# Minibinder against a DUF6980 domain-containing protein

The target is a DUF6980 domain-containing protein from the Bacteroidota/Chlorobiota group. DUF marks a domain of unknown function.

Target sequence: MTFEEFKILHQKFTSELNGNVKWNDPDYNKYIAVIQENKEFHEWTLKKKFRENKFVTESICCLQMADKIFESLDRKGNIKYGDVDVVINKWNDGTHGIPIHDGGTSIIEINFCPWCGQNLTDKKASR

The site combines helices and loops. Its helical part includes F13, T14, Y28, Y31, I32, Q36, E37, H42, L46, D67 and F70, and its loops include E16, V21, W23, D74, R75, K80 and D85. Greasy and aromatic patches therefore lie next to charged ones.

The binder is an 86-residue minibinder. Helix 2 lies along the target's helices, helix 3 reaches W23, Y28 and F13, and a loop before helix 2 passes near R75.

Starting design: NILSEKEAIRELKKLLKKIKKIEKKAIKKKKELPPNISPVSFADAREVYSIAYKALKIGQKYPQYKGLDPYMEKIKDITLFLIHLM

This is the structural model for those sequences.
Amino acid sequence: MTFEEFKILHQKFTSELNGNVKWNDPDYNKYIAVIQENKEFHEWTLKKKFRENKFVTESICCLQMADKIFESLDRKGNIKYGDVDVVINKWNDGTHGIPIHDGGTSIIEINFCPWCGQNLTDKKASR
Amino acid sequence: NILSEKEAIRELKKLLKKIKKIEKKAIKKKKELPPNISPVSFADAREVYSIAYKALKIGQKYPQYKGLDPYMEKIKDITLFLIHLM
Repeated sequence: MTFEEFKILHQKFTSELNGNVKWNDPDYNKYIAVIQENKEFHEWTLKKKFRENKFVTESICCLQMADKIFESLDRKGNIKYGDVDVVINKWNDGTHGIPIHDGGTSIIEINFCPWCGQNLTDKKASR
Repeated sequence: NILSEKEAIRELKKLLKKIKKIEKKAIKKKKELPPNISPVSFADAREVYSIAYKALKIGQKYPQYKGLDPYMEKIKDITLFLIHLM
């Protein structure tokens, strides 16, 4: 399946509820198979989400880190301290930390990305 | 490796349980998030696609097992619901 064919199926299944689709529908089967088998197609959907939300990822080491930071922020870009779904944040000074959910703003600073392994303490801001 | 109809249903029930947990999480997040923010994380989305794919493989292998259809349709319904939220 080409990337353009994937985009058509992606638009079909994300833009409206599909109450008439049967489990053996050929388009449904192709869509699930292609996105499961092609990591880059699924990653494209995440990059699209970041672009649409104006979430800047250029200084973030990988897409999994970017997604976890994105999930930890409110609409204004602030950390949702105390929310159990808050996992990780990156501050302007390059510090990466896991918030401690104790009612305060304490963090556990991390030095390596748990998903891609990138050293996060490098003085160079971008890699 | 060939499954009986009962064994295939058992496998689909396991997958259904997993995707229902993701659905419940997404519904809760949807109530807490602005309308234009997806309540389905990238990691959960990958799991949804993996569950849907595994279910499809079972259904495609055993088209003669009529008892699979209710479970196949329910997994498909939840999958499409979650995809719509992504």

All structures here are models, and every stated effect on binding comes from a computed interface score, not an experiment. Each candidate is compared with the parent, the best design so far.

## P35S and H84Q

This candidate changes P35 in the loop and H84 in helix 3, and its predicted binding is level with the parent's, which stays in place. Neither P35 nor S35 has a steady target contact. H84 rests against the target's E16, while Q84 moves to T14, and the binder's L80 loses its contact with V21. One modest polar contact replaces another, which may be why little changes.

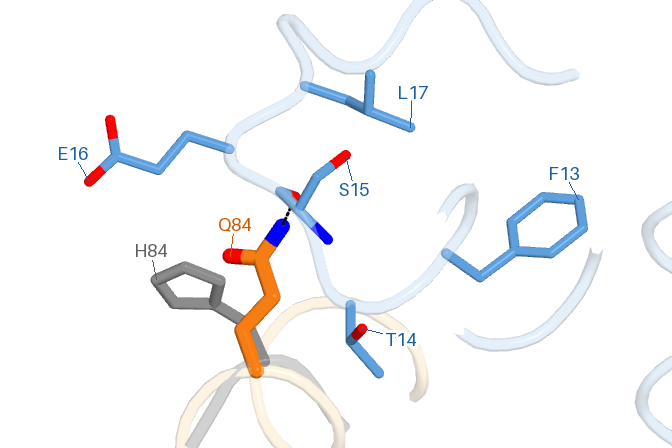
Close-up of H84Q, with the old side chain in gray, the new one in orange and the target's F13, T14, S15, E16 and L17 in blue. Only one of the repeated predictions is pictured each time, with dashes for its possible hydrogen bonds; the text goes by what most predictions agree on, which may be fewer bonds.

## F42Y and A52D

With F42Y and A52D, both in helix 2, computed binding goes down sharply, and the parent is kept. In the parent, F42 sits against the target's H42, L46 and D67, and A52 lies on I32. The candidate is modelled in a different pose, with Y42 against I108 and D52 only grazing P114. A charge at 52 probably suits greasy I32 poorly, but the pair doesn't show which change moves the binder.

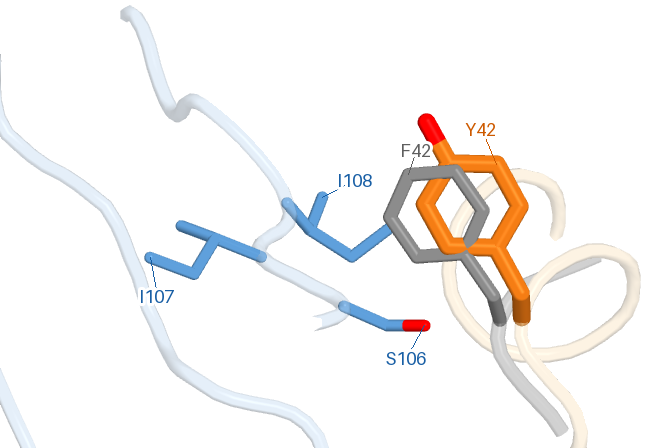
Close-up of F42Y, with the old binder laid onto the new pose and the target's S106, I107 and I108 drawn.

## L33Y and P35S

L33Y and P35S both fall in the loop before helix 2. The candidate outperforms the parent in silico and becomes the new parent. L33 has no steady contact, whereas Y33 lies against the target's D83. S35 forms a backbone-to-backbone H-bond with R75, and the binder's S38 gains an H-bond to K49, while P34 loses its contact with R75. The larger, aromatic Y33 may simply offer more surface to the target. P35S also appears in the level first candidate, which hints at L33Y without proving it.

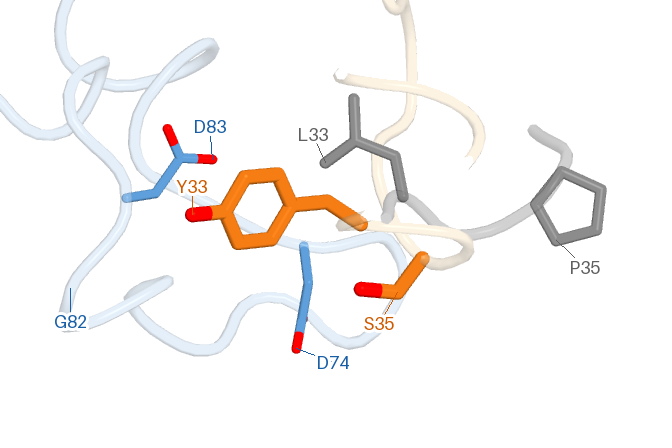
Close-up of L33Y and P35S, with the old binder laid onto the new pose and the target's D74, G82 and D83 drawn.

## Y33H, S41N and F42L

Here Y33H and S41N alter the loop and F42L the start of helix 2; predicted binding is essentially unchanged, so the parent stays. H33 only brushes the target's D85, and N41 loses a faint touch on E71. L42 gives up H42 and E43 but keeps L46 and D67 and adds L63 and Q64. Leucine is still greasy, which may preserve much of F42's role. Two polar contacts elsewhere disappear: K29 with D85, and Y49 with Y31.

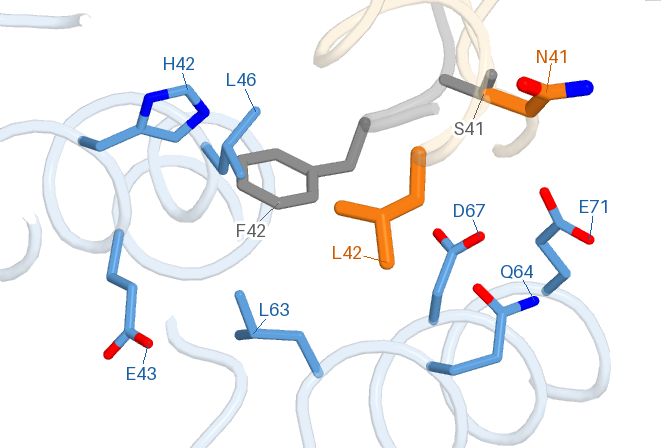
Close-up of F42L and S41N, with the target's H42, E43, L46, L63, Q64, D67 and E71 drawn.

## S35A and I37Q

S35A and I37Q are both loop changes, and the modelled interface comes out neither better nor worse overall. The parent carries on. A35 loses the backbone H-bond to the target's R75. I37 nestles against F70, D74 and R75; Q37 reaches the same three and N53, but only lightly. The contacts alone would suggest a loss, and they don't explain why none is predicted.

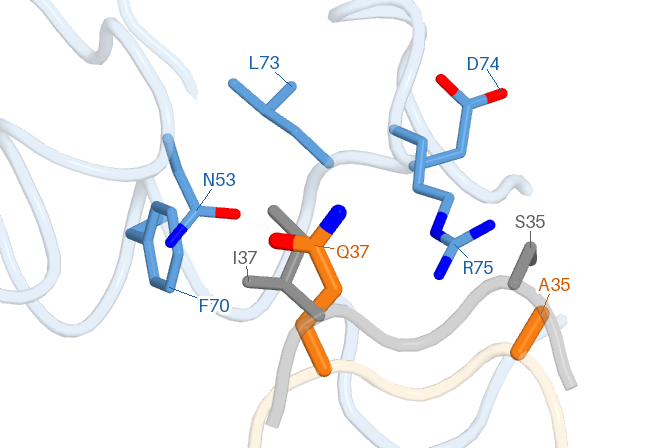
Close-up of I37Q and S35A, with the target's N53, F70, L73, D74 and R75 drawn.

## P34E, K76H and H84Q

P34E lies in the loop, and K76H and H84Q in helix 3. Computed binding goes up, and all three changes pass into the new parent. E34 gains a backbone-to-backbone H-bond with the target's R75, Y33 now contacts R75 too, and S35's backbone bonds to K80. H76 keeps K76's neighbors, V21, K22, W23 and Y28, and adds H-bonds to Y28 and to the backbone of W23. Q84 bonds to the backbone of E16. Histidine's aromatic, polar ring plausibly suits the W23 and Y28 pocket, though the three changes can't be separated. Some contacts from D69 and E73 to W23 and K22 are lost.

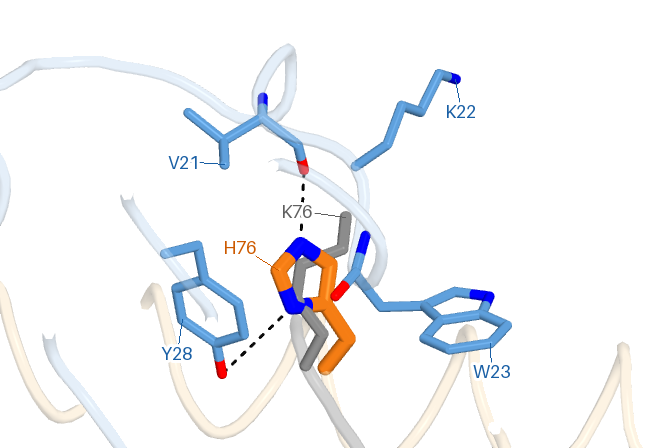
Close-up of K76H, with the target's V21, K22, W23 and Y28 drawn.

## Y53H and I83R

Combining Y53H in helix 2 with I83R in helix 3 makes predicted binding much weaker, so the parent is retained. Y53 lies along the target's I32, A33 and Q36 and H-bonds to E37, while I83 rests on F13 and T14. The candidate's pose is too uncertain for its new contacts to be read. R83 would bring a charge to greasy F13, a likely cost, but the share due to Y53H is unknown.

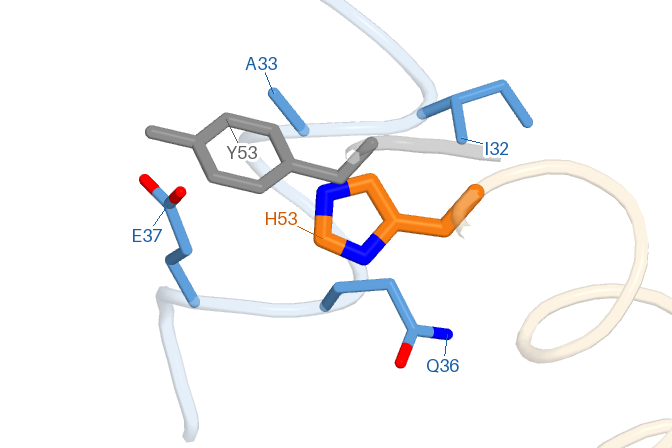
Close-up of Y53H, with the target's I32, A33, Q36 and E37 drawn.

## F42L and H76K

The changes are F42L in helix 2 and H76K in helix 3, and the candidate underperforms by a wide margin in silico. The parent remains. L42 keeps the target's L46 and D67 but loses H42 and E43. K76 still lies beside V21, K22, W23 and Y28, without the H-bonds to Y28 and the W23 backbone. Lysine lacks histidine's aromatic ring, which may matter beside W23 and Y28. The loop also loses Y33's and E34's bonds to R75, while D69 regains its H-bond to W23.

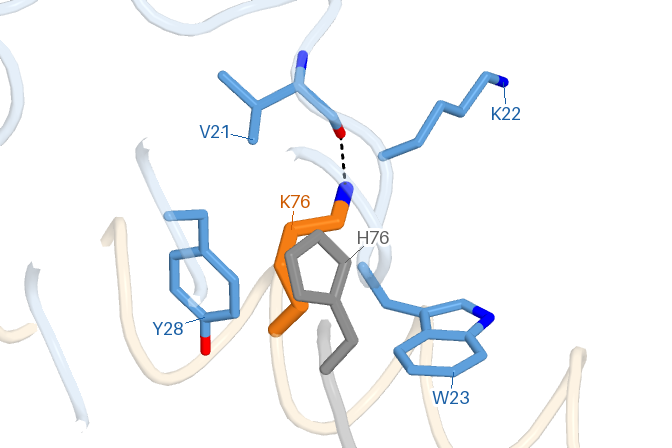
Close-up of H76K, with the target's V21, K22, W23 and Y28 drawn.

## K29R and F42L

K29R in helix 1 joins F42L in helix 2, and the modelled interface deteriorates greatly; the parent is unchanged. R29 keeps the salt bridge to the target's D85 but sits close to K80, another positive charge. L42 again loses H42 and E43, and the loop's bonds to R75 from Y33 and E34 vanish. The smaller, non-aromatic L42 probably covers less of the target. Since F42L is level in one earlier combination, its cost seems to depend on its partners.

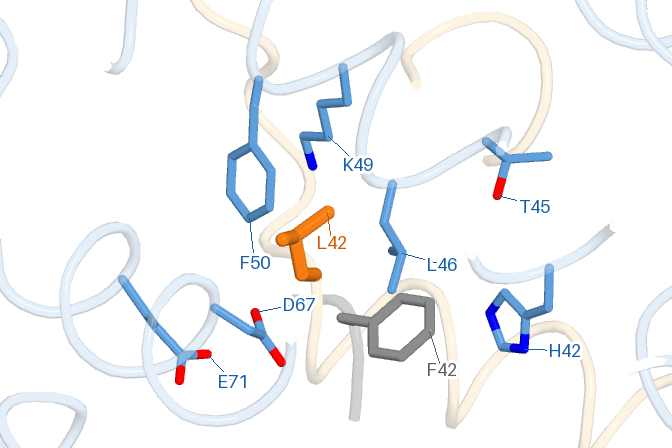
Close-up of F42L, with the target's H42, T45, L46, K49, F50, D67 and E71 drawn.

## S41A, S50E and Y53R

S41A in the loop goes with S50E and Y53R in helix 2, and predicted binding barely moves. The parent holds its place. A41 touches the target's E71 less, and E50 loses S50's backbone H-bond to Q36. R53 keeps all of Y53's neighbors, I32, A33, Q36 and E37, and adds a salt bridge to E37 and H-bonds to Q36 and the A33 backbone. Its positive charge suits E37, which may offset losses nearby.

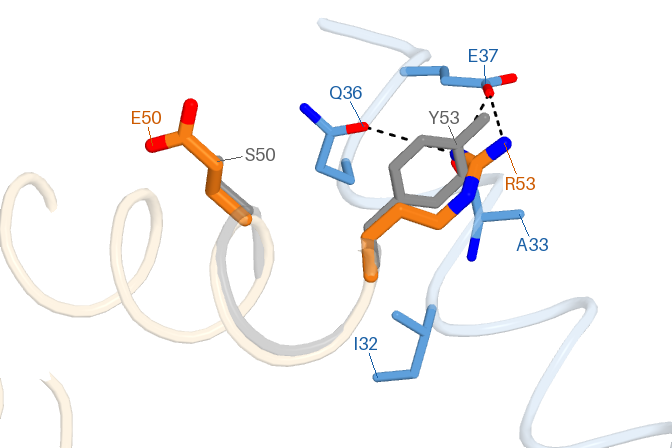
Close-up of Y53R and S50E, with the target's I32, A33, Q36 and E37 drawn.

## L56N and H76F

For L56N in helix 2 and H76F in helix 3, computed binding drops heavily, and the parent is kept. L56 fills a space between the target's W23, Y28, N29 and I32; N56 retains only an H-bond to N29. F76 keeps H76's neighbors but none of its H-bonds. Swapping a greasy side chain for a polar one among W23, Y28 and I32 is a likely cost, though H76F may contribute.

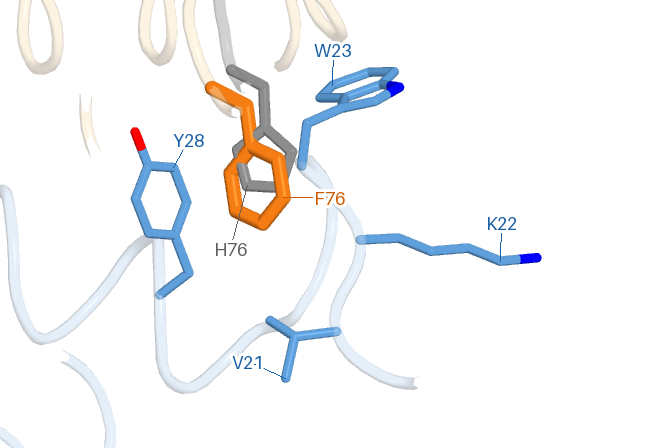
Close-up of H76F, with the target's V21, K22, W23 and Y28 drawn.

## Y33L and H76K

Y33L in the loop and H76K in helix 3 together give far weaker predicted binding, so nothing is carried forward. L33 makes no steady contact, whereas Y33 meets the target's R75 through both its side chain and its backbone. Backbone bonds from E34, S35 and N36 to R75 and K80 go as well. K76 loses its bonds to Y28 and the W23 backbone, although D69 and E73 regain theirs to W23. Leucine's smaller, non-aromatic side chain may hold R75 less well.

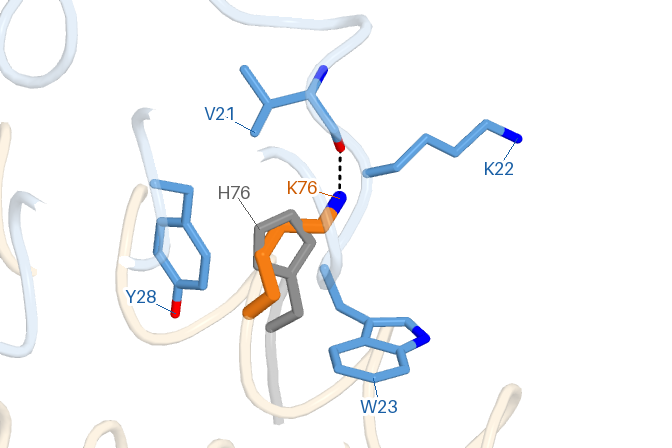
Close-up of H76K, with the target's V21, K22, W23 and Y28 drawn.

## Y33E and S50L

In this candidate Y33E changes the loop and S50L changes helix 2, and it falls far behind the parent in silico. The parent stands. E33 has the opposite charge to the target's R75 yet makes no steady contact with it, so charge alone doesn't appear to replace tyrosine's broad ring. L50 merely skims Q36, without S50's backbone H-bond. Bonds from S35 and N36 to K80 also disappear.

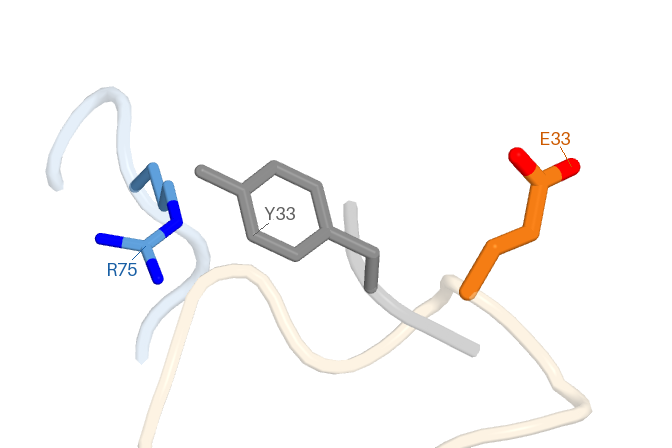
Close-up of Y33E, with the target's R75 drawn.

## R10K and H76K

R10K in helix 1 accompanies H76K in helix 3. Predicted binding is weaker, though not drastically, and the parent continues. Position 10 has no steady target contact before or after, so H76K is the likelier source. K76 again lacks H76's H-bonds to the target's Y28 and the W23 backbone. Y33 also loses its side-chain contact with R75, while D69 regains W23.

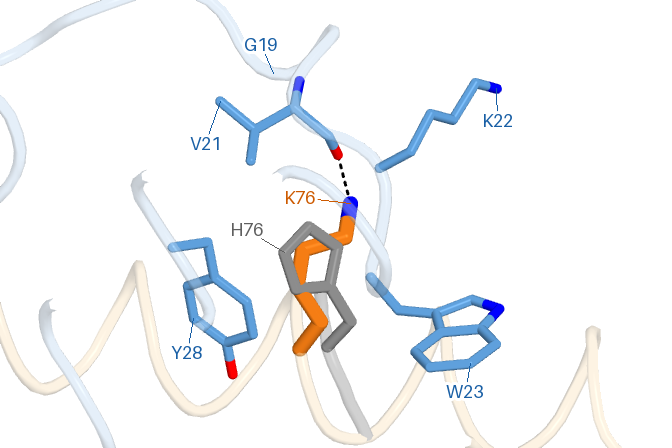
Close-up of H76K, with the target's G19, V21, K22, W23 and Y28 drawn.

## Y33T, I37V and Y49P

Two loop changes, Y33T and I37V, come with Y49P in helix 2, and the modelled interface worsens severely. The parent is untouched. T33 loses the target's R75, and V37 only skims E71 where I37 met N53, F70, D74 and R75. Y49 H-bonds to Y31 and also covers I32, I35 and H42; P49 keeps just I35. Proline tends to disrupt helices, a plausible cause here, but the three changes can't be told apart.

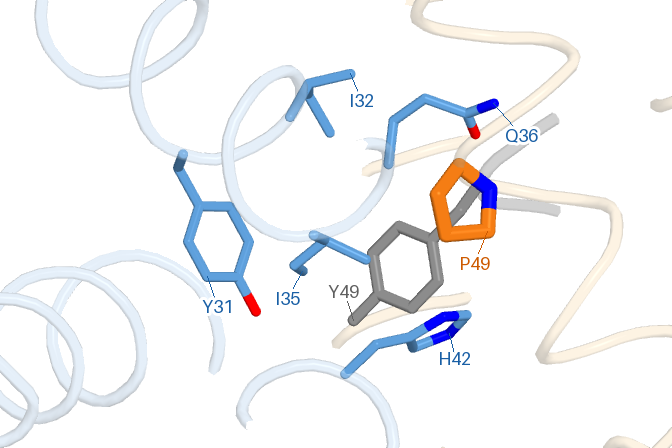
Close-up of Y49P, with the target's Y31, I32, I35, Q36 and H42 drawn.

## I37E and M72Y

I37E in the loop and M72Y in helix 3 send computed binding down steeply, so the parent is kept. E37 still lies against the target's R75 but loses N53, F70 and D74. Y72 trades W23 for an H-bond to N29, and the pose shifts. A negative charge near D74 is probably unwelcome. New salt bridges from the binder's R46 to D67 and E71 don't make up the difference.

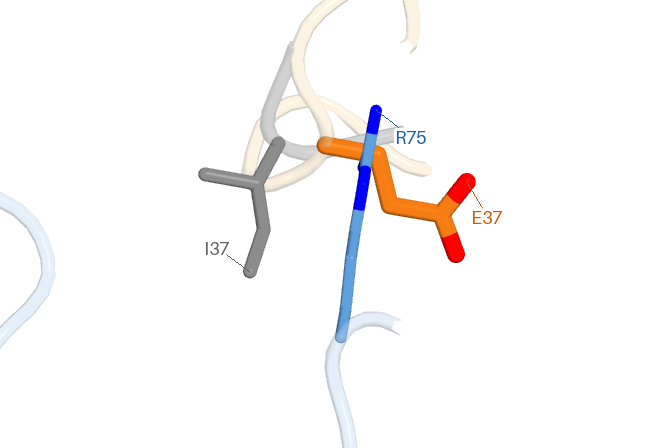
Close-up of I37E, with the old binder laid onto the new pose and the target's R75 drawn.

## Final design

The best design is the parent from P34E, K76H and H84Q, which also carries L33Y and P35S. Its predicted binding is far stronger than the starting design's.

Final sequence: NILSEKEAIRELKKLLKKIKKIEKKAIKKKKEYESNISPVSFADAREVYSIAYKALKIGQKYPQYKGLDPYMEKIHDITLFLIQLM

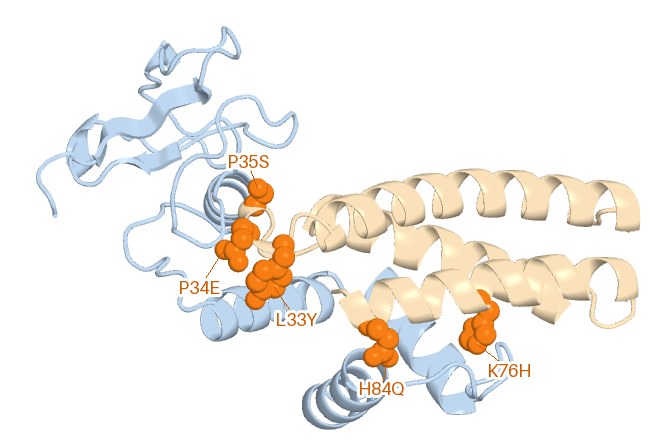
The whole final complex, with the target in pale blue, the binder in pale orange and the side chains that differ from the start as orange spheres.

## What this target wants from a binder

The predictions favor a loop that holds the target's R75 and K80. Y33 looks valuable once it reaches R75: leucine, glutamate and threonine all lose that contact in much weaker candidates, though always alongside other changes. I37 suits the pocket by F70 and R75. Glutamine is tolerated there in an earlier parent, while valine and glutamate appear only in poor combinations.

On helix 2, a greasy residue at 42 fits L46, and phenylalanine looks safer than leucine, whose results vary with its partners. Y49, A52 and L56 cover the Y31, I32 and W23 surface, where proline, a charge and a polar residue respectively are best avoided. Position 53 can be tyrosine or arginine, as both reach E37.

On helix 3, histidine at 76 is favored beside W23 and Y28. Lysine there comes with weaker predicted binding in every later pairing, and phenylalanine lacks the H-bonds. M72 and I83 offer greasy contact to W23 and F13, and their polar or charged replacements occur only in much weaker candidates. Most of these changes were made together, so each preference is a lead to test singly.